The target is a universal stress protein from Cytophagales, possibly a single domain of it.

Target sequence: MNTHKTILVPTDFCVPSLNILRLALEEITEPRVNVVLLHCHTLDDSITERLFYSPARIIQDLMTDDFDEALSILRNRFENQIGELQIKLFHGHVQSVFDTLLDTLKIDAIYFSKSYRQHLSKRAFSATPYIVNGVIPYYELDLARRETSFERIKLENLFLN

Starting minibinder sequence: DYELLEALKSSDLDEDEFKRGLYYALDLFIYRNEDSENFEEDYSDYVEFALDVKYEHLERKNQ

Here is the predicted structure of the unmutated complex.
Amino acid sequence: MNTHKTILVPTDFCVPSLNILRLALEEITEPRVNVVLLHCHTLDDSITERLFYSPARIIQDLMTDDFDEALSILRNRFENQIGELQIKLFHGHVQSVFDTLLDTLKIDAIYFSKSYRQHLSKRAFSATPYIVNGVIPYYELDLARRETSFERIKLENLFLN
Amino acid sequence: DYELLEALKSSDLDEDEFKRGLYYALDLFIYRNEDSENFEEDYSDYVEFALDVKYEHLERKNQ
């Protein structure tokens, strides 16, 4: 096929959540995949404030130097396996809207972890209910599994704490 | 896209159903268009129309 498979991985914009992406890339057999990092973010109840909606600004406000650095390290380590990488927001609270987003993004598979304890701010919510009730094949990863390789030492202060 | 808002405008929905429909339309516009070059301006225009729809709904409830 001429189009790479696209995978979706949820993130809370905290460095430890990137272990979900790392484990997914270690398990995937395809030589190259596109990646969508999804964050579920509640918008204000004011329709008037939507006049100034900017997804780029929301992502910029959520991004920390630590997360950006960790993501850059991951992209470099998996440079040959990662095609396009995008960060996308989900604002709705309805399953059909979630399904529409994933269809628009052409998501082929979802990788997530129920054991990861998400750090959800006031405006964040969990994607897990939408993933498990959705129509896209999903794969649950076990983050309790630890790295035993030399690479764990290089990444430990960015991913494990 | 504007077809959803026009349907809401002429709908006989209660306040809760109307509000959910309005935000449903706003969210769908985002996901269908956010990669376009003029998205922020186009969404702002869409929101302005949605505000008109909301205002007309409120006027009908008060009559």
């Amino acid at each position: 096929m001429n189009t790479h498979k696209t995978i979706l991985v949820p993130t809370d914009f905290c460095v430890p959540s990137l272990n979900i992406l790392r484990l997914a890339l270690e398990e995937i057999t395809e030589p190259r995949v596109n990646v969508v990092l999804l964050h579920c973010h509640t918008l204000d109840d004011s329709i008037t404030e939507r006049l100034f909606y900017s997804p780029a600004r929301i992502i910029q406000d959520l991004m920390t130097d630590d997360f950006d650095e960790a993501l850059s390290i991951l992209r470099n380590r998996f440079e040959n396996q990662i095609g396009e990488l995008q960060i996308k927001l989900f604002h709705g609270h309805v399953q059909s809207v979630f399904d529409t987003l994933l269809d628009t993004l052409k998501i082929d598979a979802i990788y997530f972890s129920k054991s990861y304890r998400q750090h959800l701010s006031k405006r964040a919510f969990s994607a897990t209910p939408y993933i498990v009730n959705g129509v896209i094949p999903y794969y649950e990863l076990d983050l309790a599994r630890r790295e035993t390789s030399f690479e764990r030492i290089k990444l430990e202060n960015l991913f494990l704490n | 896209d504007y077809e959803l808002l026009e349907a809401l405008k002429s709908s006989d929905l209660d306040e809760d159903e109307f509000k959910r429909g309005l935000y449903y339309a706003l969210d769908l516009f985002i996901y269908r268009n956010e990669d376009s070059e003029n998205f922020e301006e186009d969404y702002s225009d869409y929101v302005e129309f949605a505000l008109d729809v909301k205002y007309e709904h409120l006027e009908r409830k008060n009559q």

All the structures and binding outcomes here are computed, and none is measured.

The first mutant is p.Glu40Gln, in the binder's third helix, where the glutamate only grazes the target's Ser54. It scores below the parent sequence, and no reliable bound arrangement emerges. Glutamine keeps the shape but drops the charge, so the charge may matter, although such a faint contact hardly explains the result.

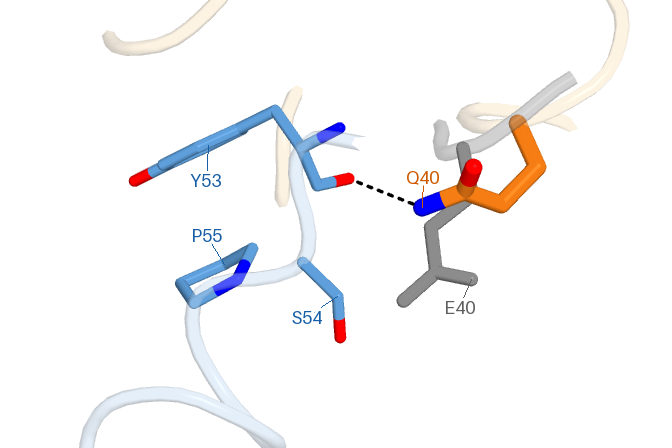
The p.Glu40Gln site near target Tyr53, Ser54 and Pro55, with the old side chain in gray, the new one in orange and target residues in blue. Each close-up shows one of several predicted models, with close polar atoms joined by dashes; the text goes by what most predictions agree on, which may be fewer bonds.

Next is p.Leu28His, in the binder's second helix, replacing a leucine that rests against target Thr100. Predicted affinity falls sharply. The model cannot place this mutant with confidence. A polar ring is probably a poor substitute for an aliphatic side chain against the threonine's methyl group.

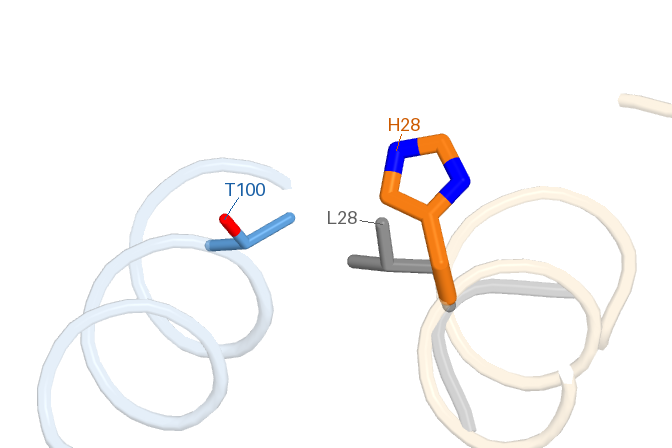
The p.Leu28His mutant laid onto the parent's pose, beside target Thr100.

One turn along, p.Tyr31Gln removes a ring that packs against target Phe90, Val97 and Leu101, along with a hydrogen bond to the backbone of target His91. Predicted binding is much weaker, and the docking becomes uncertain. This patch is largely hydrophobic, so a flexible, polar amide likely covers it badly.

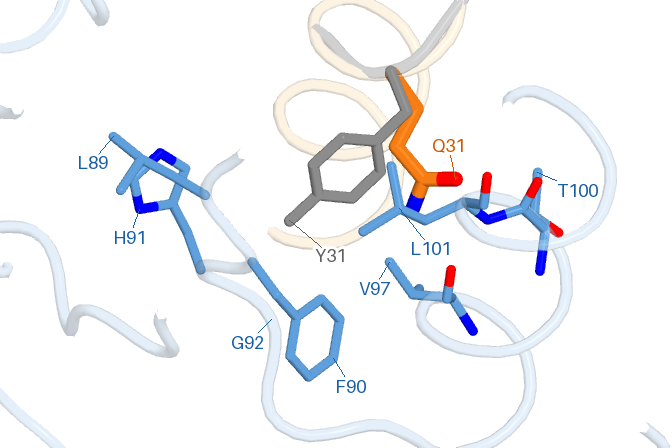
The p.Tyr31Gln mutant overlaid on the parent's pose, with target Phe90, His91, Val97 and Leu101.

In the loop after the binder's second helix, p.Asp35Asn alters an aspartate that forms a salt bridge with target Lys88. The predicted effect is strongly negative, with no dependable complex to inspect. Asparagine is almost the same size but neutral, which points to the lost charge pair as the cause.

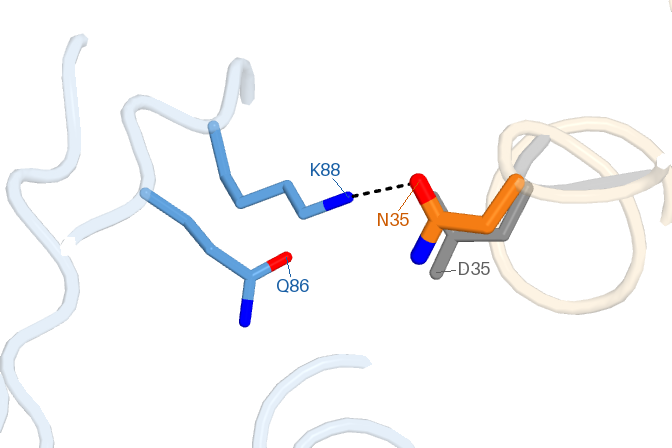
The p.Asp35Asn site with target Gln86 and Lys88.

The double mutant p.Asp27Arg/p.Ser44Asp touches both of the binder's interface helices. Asp27 makes a salt bridge with target Arg50, while Ser44 only brushes target Leu51. The pair underperforms badly in silico and has no settled binding mode. Facing one arginine with another should be repulsive, but a new charge beside a leucine could also hurt, and the two effects cannot be separated.

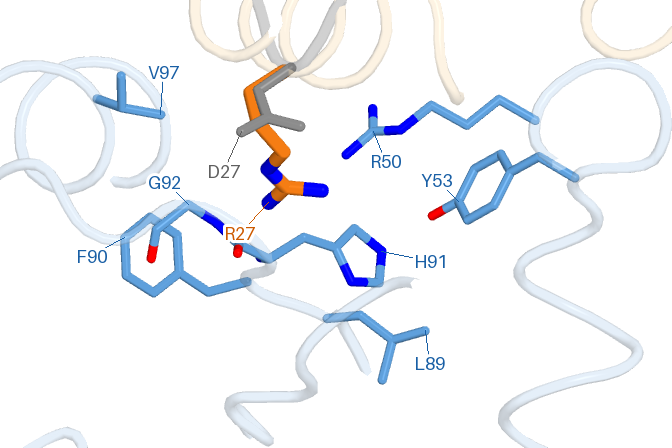
The p.Asp27Arg mutation laid onto the parent's pose, near target Arg50, Tyr53 and His91.

With p.Glu40Val, the binder glutamate that skims target Ser54 becomes a short, branched hydrophobe. This mutant scores far below the parent sequence, and its position on the target is unresolved. Like glutamine, valine removes the charge. It also cannot hydrogen bond through its side chain and is less comfortable in a helix, which may explain the larger drop.

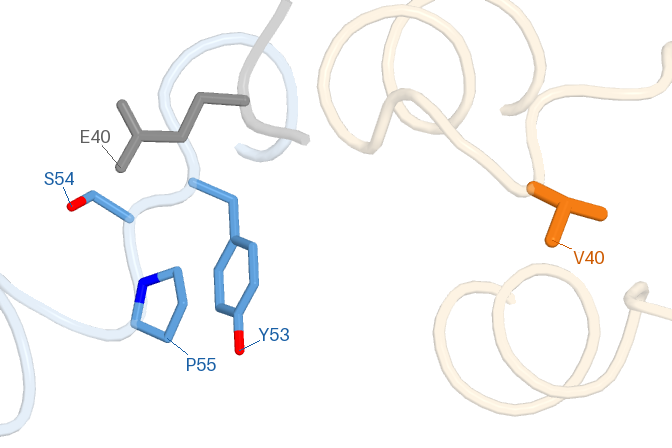
The p.Glu40Val mutant superimposed on the parent's pose, near target Tyr53, Ser54 and Pro55.

In p.Asp27Gln/p.Tyr31Leu, the binder gives up both the aspartate paired with target Arg50 and the tyrosine lying on target Phe90, Val97 and Leu101. Predicted affinity falls steeply, leaving no trustworthy pose. Leucine keeps position 31 hydrophobic, so the lost salt bridge is a plausible culprit, but the leucine's shape could be at fault too.

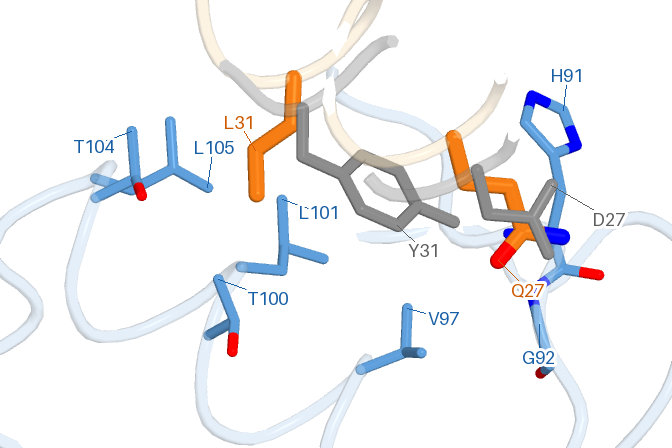
The p.Asp27Gln/p.Tyr31Leu mutant, with target His91, Val97, Thr100 and Leu101 among the residues drawn.

Both mutations in p.Tyr23His/p.Leu28Ile lie in the binder's second helix, where Tyr23 packs against target Ile47 and Arg50, and Leu28 against target Thr100. This mutant outperforms the parent sequence in silico and takes its place. His23 now lies against target Asp45, while Ile28 keeps Thr100 and also reaches target Val97. Histidine may suit an acidic neighbor, and isoleucine stays nonpolar where histidine at 28 did not. Neither mutation is tested alone, so the credit belongs to the pair.

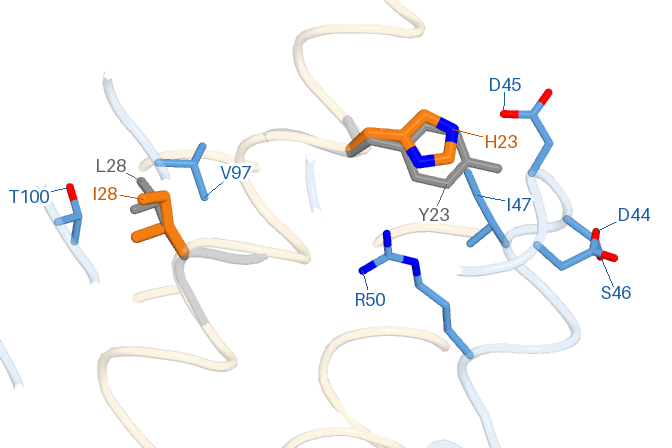
The p.Tyr23His/p.Leu28Ile sites with target Asp45, Ile47, Arg50, Val97 and Thr100.

On that background comes p.Leu26Phe/p.Glu40Arg. The binder's Leu26 sits against target Ile47 and Arg50, and its Glu40 now hydrogen bonds to target Ser54. Predicted binding is far weaker, and the model finds no convincing placement. The phenyl ring may crowd the leucine's space, while arginine reverses a charge whose removal is already unfavorable. Either could be enough.

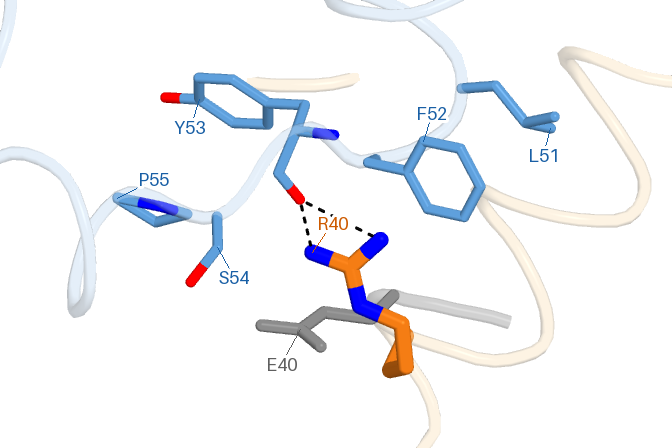
The p.Glu40Arg mutation near target Tyr53, Ser54 and Pro55.

Farther along the binder's third helix, p.Lys54Leu replaces a lysine that makes only glancing contact with target Ile47. The mutant scores well below the parent sequence, with no credible pose. The contacts do not explain this, since leucine looks like a natural partner for isoleucine. The lysine may instead help the binder's own fold or charge balance.

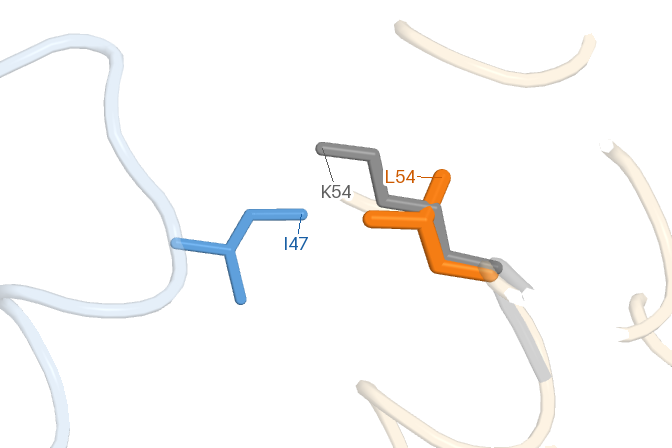
The p.Lys54Leu mutant laid onto the parent's pose, beside target Ile47.

In the same helix, p.Ser44Val changes the small polar residue at the fringe of target Leu51. Predicted affinity falls. Valine still scarcely reaches that leucine. Elsewhere, binder His23 gains a hydrogen bond to the backbone of target Asp45, but binder Val47 loses its packing against target Ile47. The branched side chain may shift the helix, costing hydrophobic contact without adding any of its own.

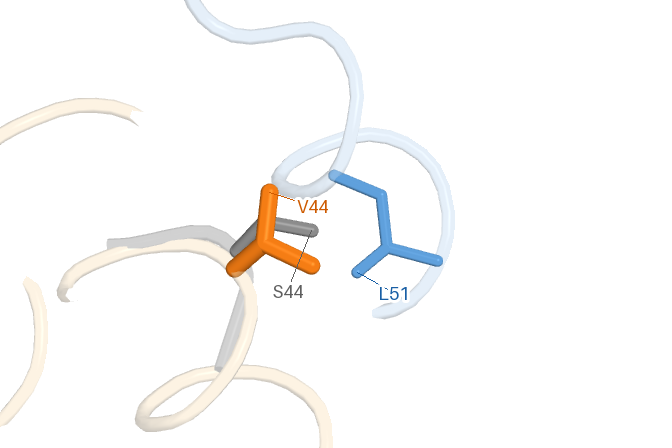
The p.Ser44Val site next to target Leu51.

The mutation p.Tyr31Trp enlarges the binder ring that covers target Phe90, Val97 and Leu101 and bonds to the His91 backbone. Its predicted effect is heavily negative, and the bound geometry is unreliable. Tryptophan is hydrophobic enough, so the likelier trouble is that its double ring is too bulky for the site.

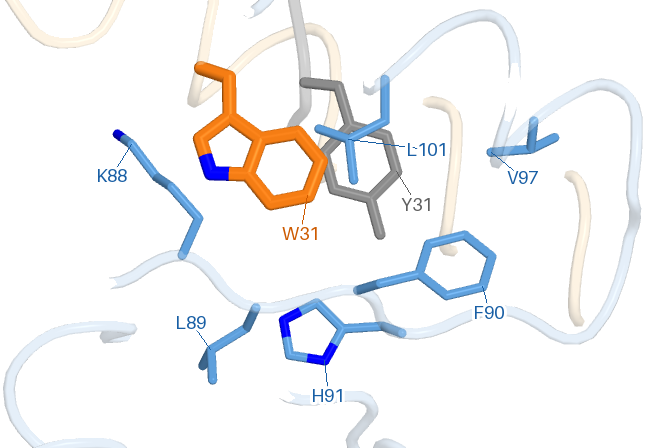
The p.Tyr31Trp site with target Phe90, His91, Val97 and Leu101.

With p.Leu26Lys, the binder leucine lying against target Ile47 and Arg50 becomes positively charged. The mutant underperforms by a wide margin in silico and cannot be docked with any certainty. Lysine probably weakens the nonpolar packing on the isoleucine while bringing a like charge close to the arginine.

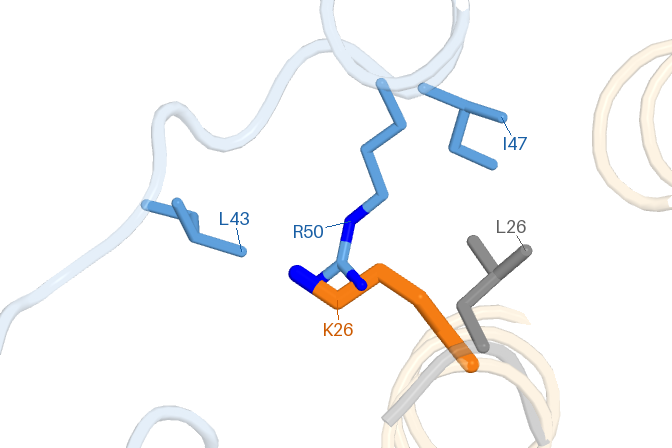
The p.Leu26Lys mutant overlaid on the parent's pose, with target Leu43, Ile47 and Arg50.

The pair p.Tyr24Trp/p.Asp35Thr changes a second-helix tyrosine that leans on target Val97 and the loop aspartate that pairs with target Lys88. Predicted binding is much weaker, again without a well-defined complex. Threonine removes the same charge that asparagine did, which could account for the drop, so this says little about tryptophan at 24.

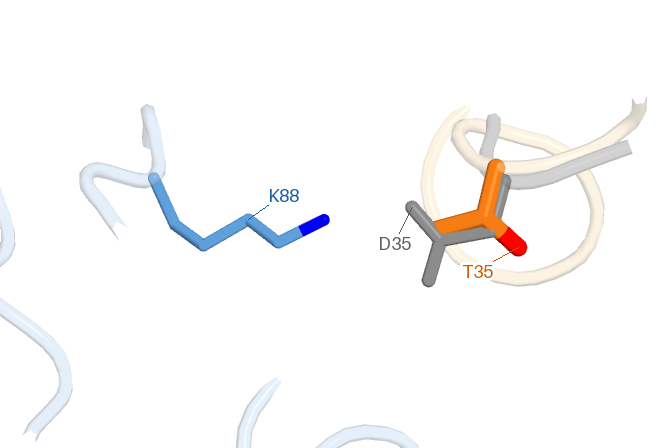
The p.Asp35Thr mutation laid onto the parent's pose, beside target Lys88.

The mutation p.Phe29Tyr adds a hydroxyl to a ring in the binder's second helix that has no consistent contact with the target. Predicted affinity rises, and this mutant becomes the parent sequence. Tyr29 makes no steady contact either. In the third helix, however, binder Glu40 gains packing against target Ser54, and binder Ser44 gains a hydrogen bond to the backbone of target Leu51. The effect seems indirect, perhaps a small change in how the binder's helices sit together.

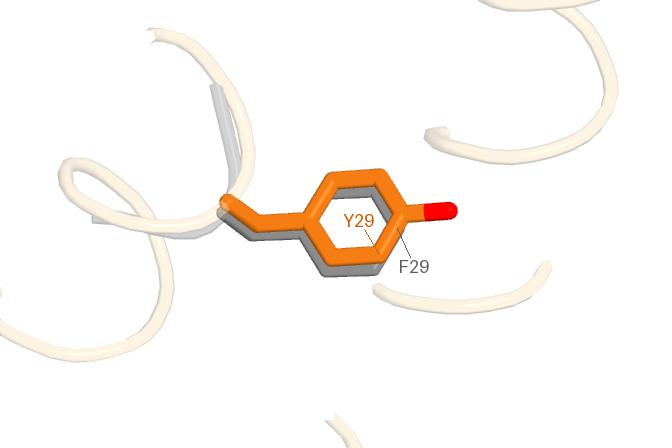
The p.Phe29Tyr site, with no target residue close enough to be drawn.

In p.Tyr31Val, a small branched side chain replaces the binder tyrosine that packs on target Phe90, Val97 and Leu101 and hydrogen bonds to the His91 backbone. The mutant scores above the parent sequence and is kept. Val31 packs against target Thr100 and Leu101, giving up the tyrosine's other contacts. Nearby, binder Glu34 trades its salt bridge with target Lys88 for packing on target Pro55.

So neither the ring nor its hydrogen bond is essential in this background. A compact hydrophobe may let the helix settle against the target in a way that polar glutamine and bulky tryptophan do not. Leucine came with the loss of Asp27, so it is not a clean comparison, and all three were tried in earlier backgrounds.

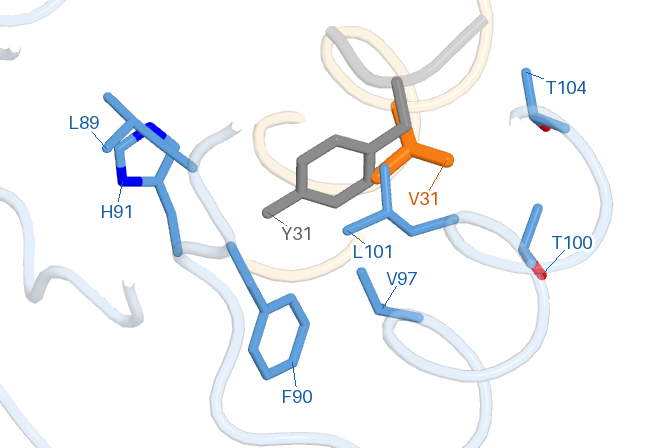
The p.Tyr31Val site with target Phe90, His91, Val97, Thr100 and Leu101.

The best design overall is therefore p.Tyr23His/p.Leu28Ile/p.Phe29Tyr/p.Tyr31Val. It scores far above the starting design, and its interface is predicted with confidence.

Final sequence: DYELLEALKSSDLDEDEFKRGLHYALDIYIVRNEDSENFEEDYSDYVEFALDVKYEHLERKNQ

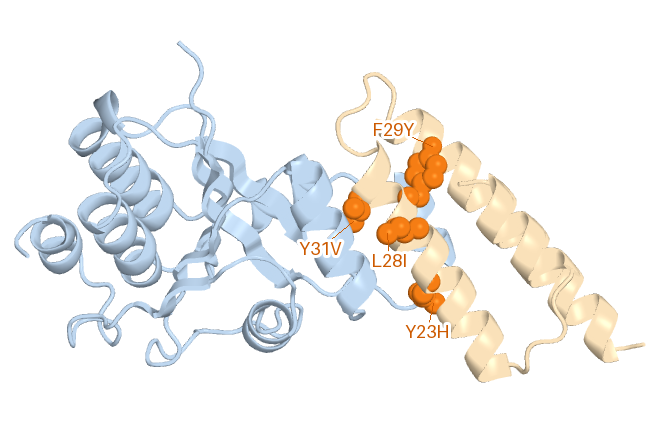
The whole final complex, with the target in pale blue, the binder in pale orange and the side chains that differ from the start as orange spheres.

For this target, the predictions favor a binder that covers two hydrophobic patches with well-fitted side chains. The patch formed by target Val97, Thr100 and Leu101 takes binder Tyr24, Ile28 and Val31. Aliphatic residues suit 28 and 31, while histidine at 28 and glutamine or tryptophan at 31 are best avoided. The other patch, around target Ile47, Leu51 and Tyr53, takes binder Leu22, Leu26, Ile30, Phe39, Tyr43, Val47 and Leu51. Of these only Leu26 is varied, and the results argue for keeping it and against a positive charge there.

Around that packing, the predictions favor complementary charges. Binder Asp35 pairs with target Lys88, and even a neutral look-alike does poorly. Binder Asp27 pairs with target Arg50 and also looks worth keeping, though it is only changed in double mutants. Target Asp45 is met by binder Lys19, which is untested, and by His23.

At the edges, the predictions favor keeping the binder's polar residues: Glu40 against target Ser54, Ser44 against the backbone of target Leu51, and Lys54. Making any of them hydrophobic lowers predicted affinity, however slight its original contact looks. Behind the interface, tyrosine is preferred to phenylalanine at binder position 29, apparently for how it supports the residues that do touch the target.